# Mutating a nanobody against an Xre/MbcA/ParS-like antitoxin

The target is the antitoxin Xre/MbcA/ParS-like toxin-binding domain-containing protein from Pseudomonadota.

Target sequence: MATTIGLFDSVPKDAFQFGYGTDFDARKVSEALRLKKEDVSHLASVSVKSVRYDDAIPEQVRERLAEIANTMNLVAATFDGDVAKAATWFLTRNPLLGDVAPRDMIRLGRYERLRRFIINAMREREPQRYAA

Starting nanobody, numbered sequentially along the chain: EVQLVESGGGLVQTGDSLRLSCAASGSTSGIYRMAWFRQAPGKQRELVARVSSRGRTYYADFAKVRFTISRDTAKQTVYLQMSSLRPEDTAVYYCAVESLSGYYWGQGTQVTVSS

A model of the two together, with the target as the first chain:
């Protein structure tokens, strides 16, 4: 099976209106997922003290939150651009994820597993197997 | 939770056509793929066709000439148009959906093709 990296080569539509490039609003991402500064510190591998969302934002924080923003916009596309439904999905325990909310997967260091789950759900190729 | 109701099965003769329907109800937001499977007596359940929310289709080799999957997004309904039916198409046909919150199966509808 080929890797799922690059399944979506283009940046997803910005349904959540987080912005792009210099207009990217990292605080909006943190707020949408209800992440505390301690959570952002851990997921970006920076000290809590250095977590900030203004023009002095650490590059590691910006890069990690921008990656998460793209994943959130990908999920919003599955809900036909309905960001309220997509946000609720991220905040709700999910039996396909072991009864963990997607936002909790992010803050507890399971983001790569969550990202793979989302990419596999949107893969156009045949699933690895169907068991009844 | 999503509920699936299949219809349109029955007894037909070799060469006939038949259209299966599957209506999804309940918590249908987040459905990203709908599919038809079939299970013949003594055989494993197998994929017939699937369609994504973006409209991309996939067909098993046995189905790609004779069967067409389609969906009506407004009704959350998926169809399987079967043409030139053969006795080996005899099976229980199951509707399946995949959503970001769960995977769901219908109860199945019997298709019997007599020679």
């Amino acid at each position: 099976m080929a890797t799922t990296i690059g399944l979506f080569d283009s940046v997803p539509k910005d349904a959540f209106q987080f912005g792009y490039g210099t207009d990217f609003d990292a605080r909006k991402v943190s707020e949408a997922l209800r992440l505390k500064k301690e959570d952002v510190s851990h997921l970006a591998s920076v000290s809590v003290k250095s977590v900030r969302y203004d023009d002095a934002i650490p590059e590691q924080v910006r890069e990690r939150l921008a990656e998460i923003a793209n994943t959130m916009n990908l999920v919003a596309a599955t809900f036909d651009g309905d960001v309220a439904k997509a946000a609720t999905w991220f905040l709700t325990r999910n039996p396909l994820l072991g009864d963990v909310a997607p936002r909790d997967m992010i803050r507890l260091g399971r983001y790569e597993r969550l990202r793979r789950f989302i990419i596999n759900a949107m893969r156009e190729r045949e699933p690895q197997r169907y068991a009844a | 939770e999503v509920q699936l109701v299949e219809s349109g099965g029955g007894l037909v003769q070799t060469g006939d056509s038949l259209r299966l329907s599957c209506a999804a109800s309940g918590s249908t937001s987040g459905i990203y793929r709908m599919a038809w499977f079939r299970q013949a007596p003594g055989k494993q359940r197998e994929l017939v066709a699937r369609v994504s929310s973006r409209g991309r289709t996939y067909y098993a080799d046995f189905a790609k000439v004779r069967f067409t999957i389609s969906r009506d997004t407004a009704k959350q309904t998926v169809y399987l148009q079967m043409s030139s039916l053969r006795p080996e198409d005899t099976a229980v046909y199951y509707c399946a959906v995949e959503s970001l919150s769960g995977y769901y199966w219908g109860q199945g509808t019997q298709v019997t093709v007599s020679s």

All structures and binding effects here are computed rather than measured, so they may be mistaken.

## 1. What does threonine in place of Ser99 do?

Predicted affinity stays about the same, and the starting design is kept. In the binder's CDR3 loop, serine and threonine alike only graze the target's Leu96, so the added methyl group seems to have little to act on. Other contacts shift without net benefit: for example, the binder's Ser101 gains a hydrogen bond to target Trp89, while its Leu100 leaves target Phe79.

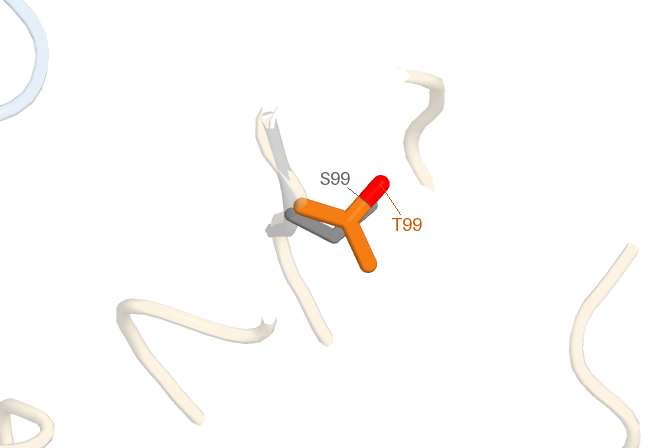
Threonine (orange) in place of Ser99 (gray), with no target residue near enough to appear in the blue used for the target. The close-ups each come from a single predicted structure, whose polar contacts are dashed; the discussion ignores those that don't recur across predictions.

## 2. How does methionine in place of Arg50 fare?

This design is predicted to bind more weakly. In CDR2, Arg50 hydrogen-bonds to the backbone of the target's Glu124 and Arg125 and rests against its Glu126 and Pro127. Methionine is long and flexible but cannot donate such bonds, which may explain the loss, although the mutant cannot be placed reliably on the target.

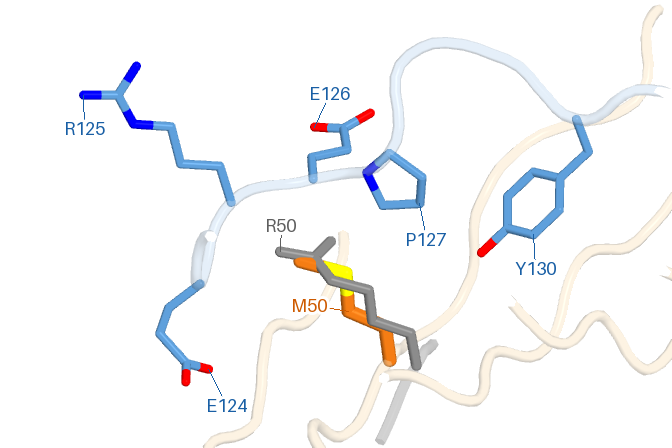
Methionine in place of Arg50, beside target residues Glu124 to Pro127 and Tyr130.

## 3. What happens with isoleucine in place of Tyr103?

Predicted affinity falls sharply. Tyr103, in CDR3, lies against the target's Leu96, whereas the isoleucine design has no dependable bound structure. Both side chains offer nonpolar surface, so the reach or flat shape of the ring is probably what matters.

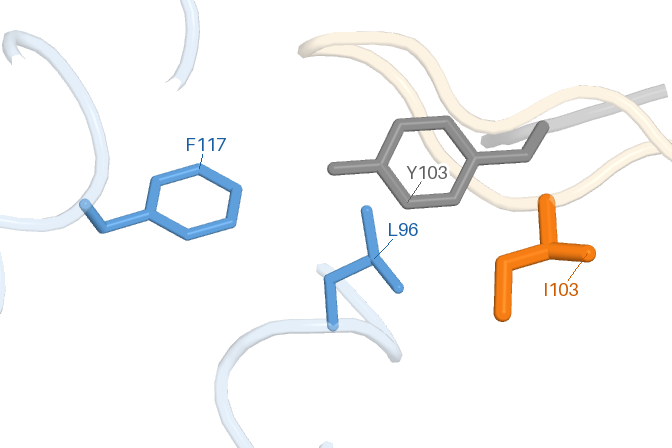
Isoleucine in place of Tyr103, with the target's Leu96 and Phe117.

## 4. What about tyrosine in place of Arg50?

The predicted effect is negative. Arginine's contacts along target residues Glu124 to Pro127 give way to an uncertain arrangement. Tyrosine can donate a hydrogen bond, but like methionine it is uncharged. Together, these mutations suggest that this acidic stretch favors arginine's positive, hydrogen-bonding tip.

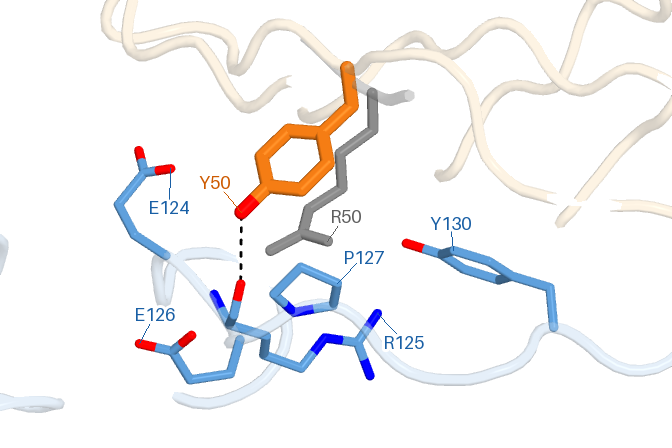
Tyrosine in place of Arg50, near target residues Glu124 to Pro127 and Tyr130.

## 5. How does arginine in place of Tyr32 affect binding?

The mutation is predicted to diminish binding. Tyr32, in CDR1, sits against the target's Ala121, and with arginine there is no clear picture of the complex. A long, charged side chain may be a poor partner for that small nonpolar surface.

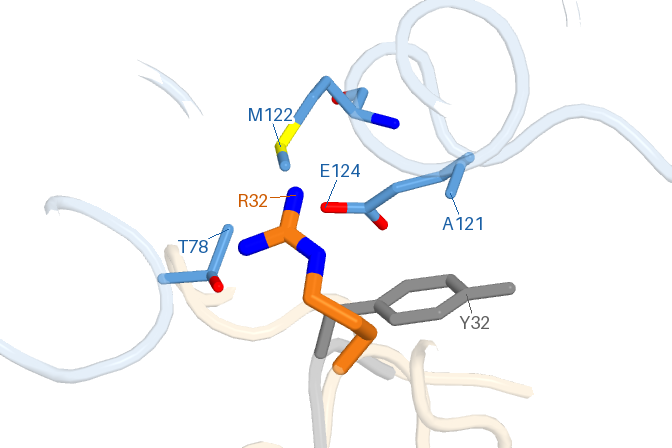
Arginine in place of Tyr32, with the target's Thr78, Ala121, Met122 and Glu124.

## 6. What follows from glutamine in place of Tyr58?

The design is predicted to bind far worse, so the starting sequence remains the best design so far. Tyr58, in CDR2, both leans on the target's Glu126 and hydrogen-bonds to it. Glutamine can also form hydrogen bonds, but may lack the reach and broad surface this spot calls for. Its own contacts are too uncertain to describe.

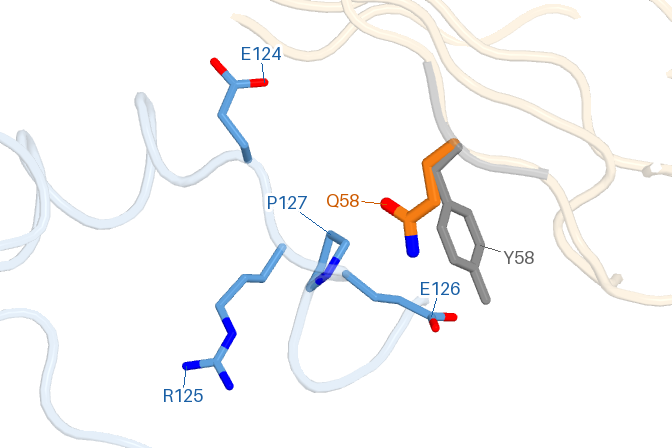
Glutamine in place of Tyr58, overlaid on the earlier design's pose beside target residues Glu124 to Pro127.

## 7. What does arginine in place of Ser53 change?

Predicted affinity rises, and this becomes the best design so far. Ser53, in CDR2, has no lasting contact with the target. Arginine reaches across to form a salt bridge with the target's Asp80, hydrogen-bond to the backbone of its Ala77 and lie against its Thr78. Length and positive charge together appear to put an idle position to work.

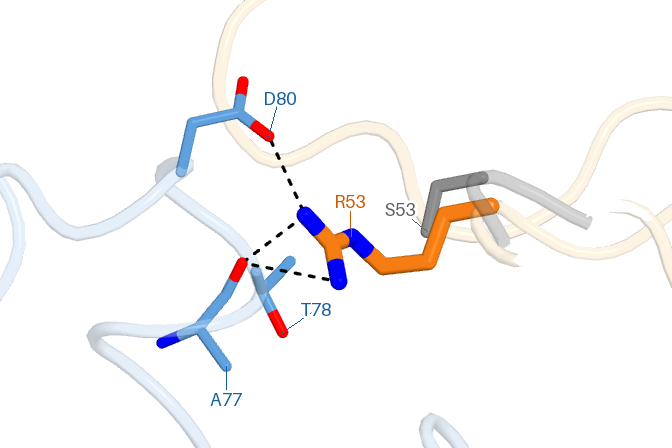
Arginine in place of Ser53, with the target's Ala77, Thr78 and Asp80.

## 8. With Arg53 present, what does threonine in place of Ser99 do?

The predicted effect is neutral, and Ser99 stays. Either side chain merely brushes the target's Leu96. A hydrogen bond appears between binder Ser29 and target Lys85, but brings no evident advantage.

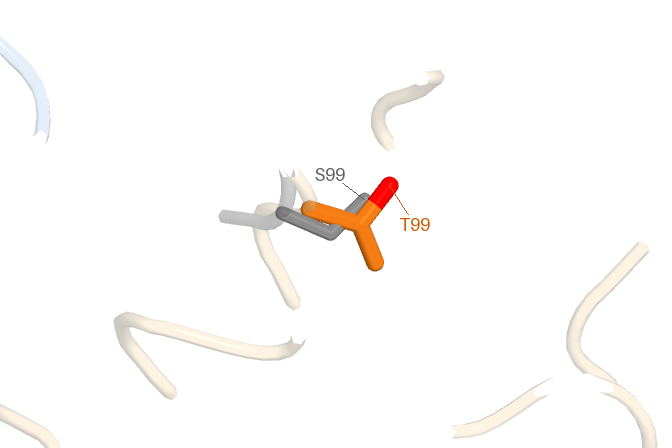
Threonine in place of Ser99, with no target residue close enough to draw.

## 9. How do glycine in place of Glu98 and valine in place of Gly102 fare together?

This design is predicted to bind far more tightly, and both CDR3 mutations are carried forward. Glu98 hydrogen-bonds to the target's Tyr130 and rests against it, contacts that glycine gives up. Meanwhile Gly102, which hardly reaches the target's Leu96, becomes a valine that packs against it.

The nanobody also sits differently on the target, so earlier contacts need not hold from here on. Valine's nonpolar branches plausibly suit the leucine, and removing the glutamate may let the loop settle in a new way. Because the mutations come together, neither can take the credit alone.

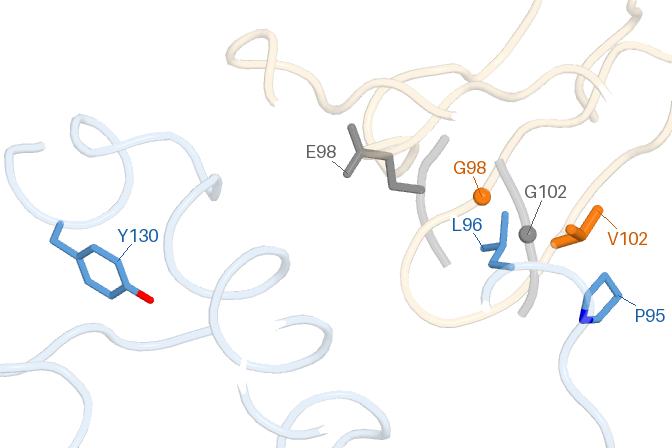
Glycine in place of Glu98 and valine in place of Gly102, with the target's Pro95, Leu96 and Tyr130.

## 10. In this new pose, what does threonine in place of Ser99 do?

Predicted affinity falls steeply, and serine is retained. Ser99 now lightly touches the target's Phe117 and Ala121 as well as its Leu96, and the threonine design finds no convincing fit. The new pose may leave too little room for an extra methyl group, or the altered loop may not tolerate a branched residue. A mutation that is neutral in one setting need not be neutral in another.

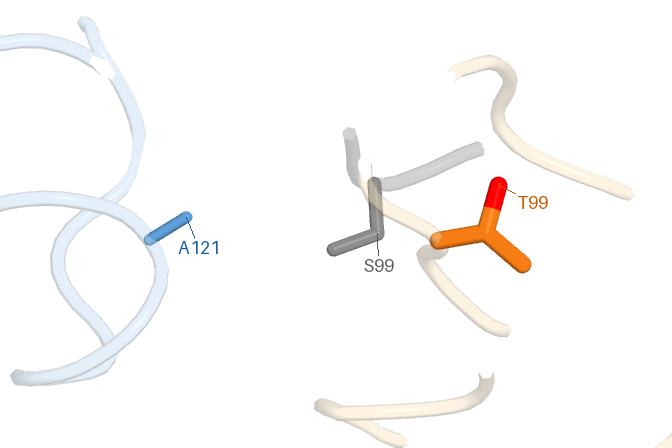
Threonine in place of Ser99, next to the target's Ala121.

## 11. What comes of lysine in place of Arg54?

The design is predicted to bind about equally well, and Arg54 stays in CDR2. Lysine loses arginine's packing and hydrogen bond with the target's Arg123. It still lies against target Glu124 and bonds to it through its own backbone, a bond that needs no particular side chain. Nearby, binder Tyr32 moves from the target's Arg125 to its Asn120 and Ala121, which may offset the loss.

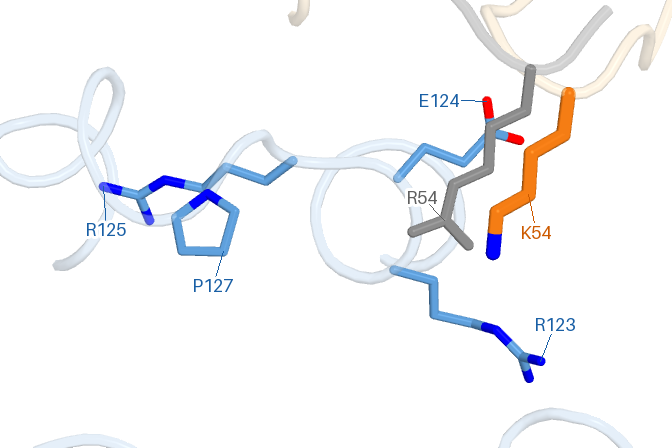
Lysine in place of Arg54, with the target's Arg123, Glu124, Arg125 and Pro127.

## 12. How does isoleucine in place of Arg33 compare?

Predicted affinity is essentially unchanged, so the mutation is not kept. Arg33, in CDR1, rests on the target's Phe117 and hydrogen-bonds to its backbone, while isoleucine keeps only the packing. That bond may be dispensable, or new contacts may compensate: binder Ser52 now packs against target Glu124, and binder Arg54 bonds to the backbone of target Glu126.

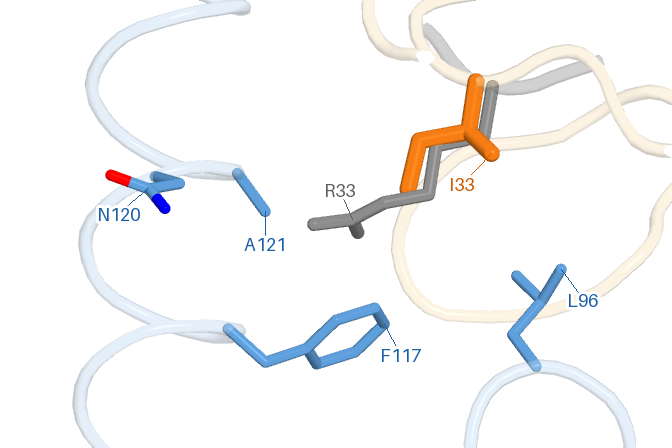
Isoleucine in place of Arg33, among the target's Leu96, Phe117, Asn120 and Ala121.

## 13. What is the effect of valine in place of Tyr32?

The mutation is predicted to boost binding, giving a new best design so far. Tyrosine lies against the target's Glu124 and Arg125. Valine keeps only the Glu124 contact, but the binder's Arg53 gains a hydrogen bond to the backbone of target Arg125. A compact side chain in CDR1 may give CDR2 room to approach, which neither tyrosine nor the earlier arginine would be expected to offer.

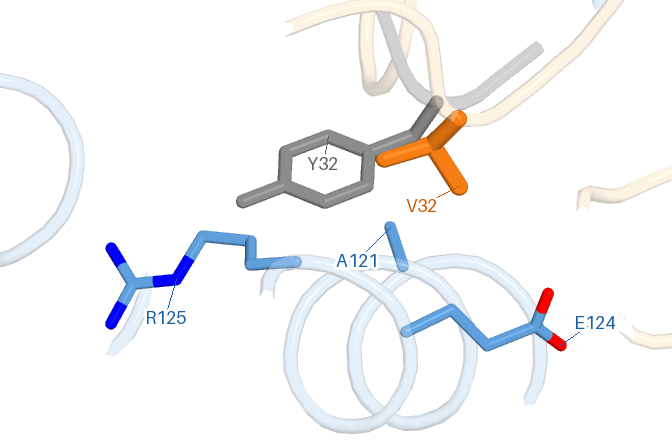
Valine in place of Tyr32, with the target's Ala121, Glu124 and Arg125.

## 14. What happens with threonine in place of Val102?

The predicted effect is strongly negative, and valine stays. Val102 presses against the target's Leu96, while the threonine design yields no trustworthy complex. The two side chains have nearly the same shape, but threonine carries a hydroxyl where valine has a methyl. The likely cost is putting a polar group against a hydrophobic surface.

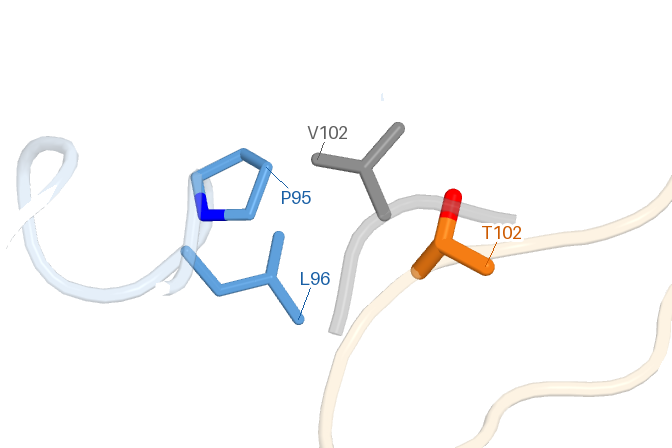
Threonine in place of Val102, beside the target's Pro95 and Leu96.

## 15. How does phenylalanine in place of Leu100 fare?

This design is predicted to bind worse, so leucine is retained. Leu100, in CDR3, nestles among the target's Thr78, Trp89, Phe117, Ile118 and Ala121, with its backbone hydrogen-bonded to target Trp89 and Asn94. Phenylalanine keeps those bonds and reaches the target's Val75 and Met122, but loses touch with its Phe117. Binder Arg53 also loses its bond to the backbone of target Arg125. The larger ring may fit only by nudging the rest of the interface out of place.

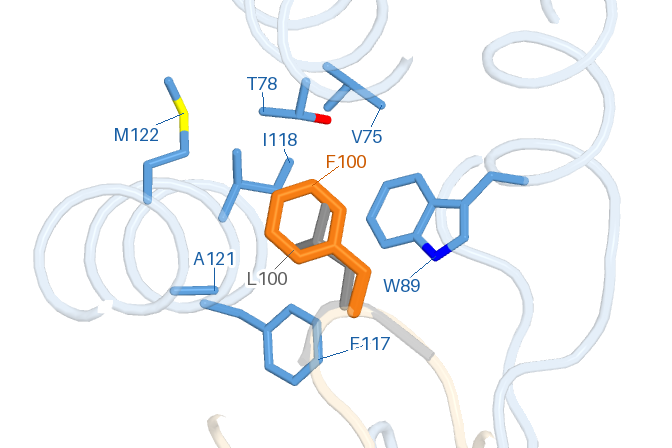
Phenylalanine in place of Leu100, among the target's Val75, Thr78, Trp89, Phe117, Ile118, Ala121 and Met122.

## 16. What do proline in place of Ala35 and tyrosine in place of Ser52 do together?

Predicted affinity falls, and neither mutation is kept. In CDR1, proline packs against the target's Leu96, which alanine only skims. In CDR2, tyrosine rests on the target's Glu124 but gives up serine's hydrogen bond to it. The binder's Arg50 also loses its packing and hydrogen bond with target Leu96, and the backbone of binder Arg53 no longer bonds to target Glu124. Tyrosine's bulk or proline's constrained backbone could be responsible, and this design cannot separate them.

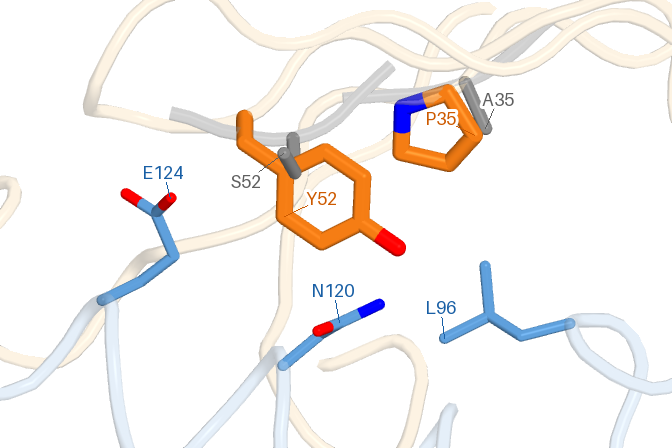
Proline in place of Ala35 and tyrosine in place of Ser52, with the target's Leu96, Asn120 and Glu124.

## The resulting nanobody

The best design overall is design 13, with valine in place of Tyr32, arginine in place of Ser53, glycine in place of Glu98 and valine in place of Gly102. It is predicted to bind far more tightly than the starting nanobody, and its interface is modelled with confidence.

Final sequence: EVQLVESGGGLVQTGDSLRLSCAASGSTSGIVRMAWFRQAPGKQRELVARVSRRGRTYYADFAKVRFTISRDTAKQTVYLQMSSLRPEDTAVYYCAVGSLSVYYWGQGTQVTVSS

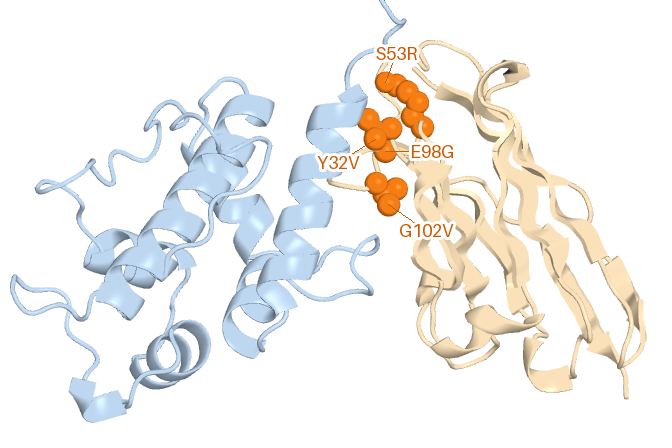
The whole final complex, with the target in pale blue, the binder in pale orange and the side chains that differ from the start as orange spheres.

## What does this target want from a binder?

The predictions favor a hydrophobic anchor of moderate size. Binder Leu100 fills the pocket lined by the target's Thr78, Trp89, Phe117, Ile118 and Ala121, while its backbone and the neighboring Ser101 supply hydrogen bonds. The target's Pro95 and Leu96 favor nonpolar cover, provided by the binder's Val102 and its framework residues Phe37 and Trp105. Binder Arg33 and Arg50 both lie against target Phe117 and bond to the target's backbone, though isoleucine serves about as well at position 33.

They also favor a polar network around the target's Glu124. The binder's Ser52 and the backbones of its Arg53 and Arg54 hydrogen-bond to that residue, its Arg56 forms a salt bridge, and its compact Val32 packs alongside. In this pose Arg53 bonds to the backbone of target Glu124 and Arg125 instead of pairing with target Asp80, and binder position 54 accepts lysine as well as arginine.

In the binder, the predictions argue against a polar group at 102, phenylalanine at 100, threonine at 99 in the final pose, and proline at 35 combined with tyrosine at 52. They also disfavor arginine at 32 and the replacements tried for Arg50, Tyr58 and Tyr103, but those results come from the starting pose and may not carry over once the nanobody shifts.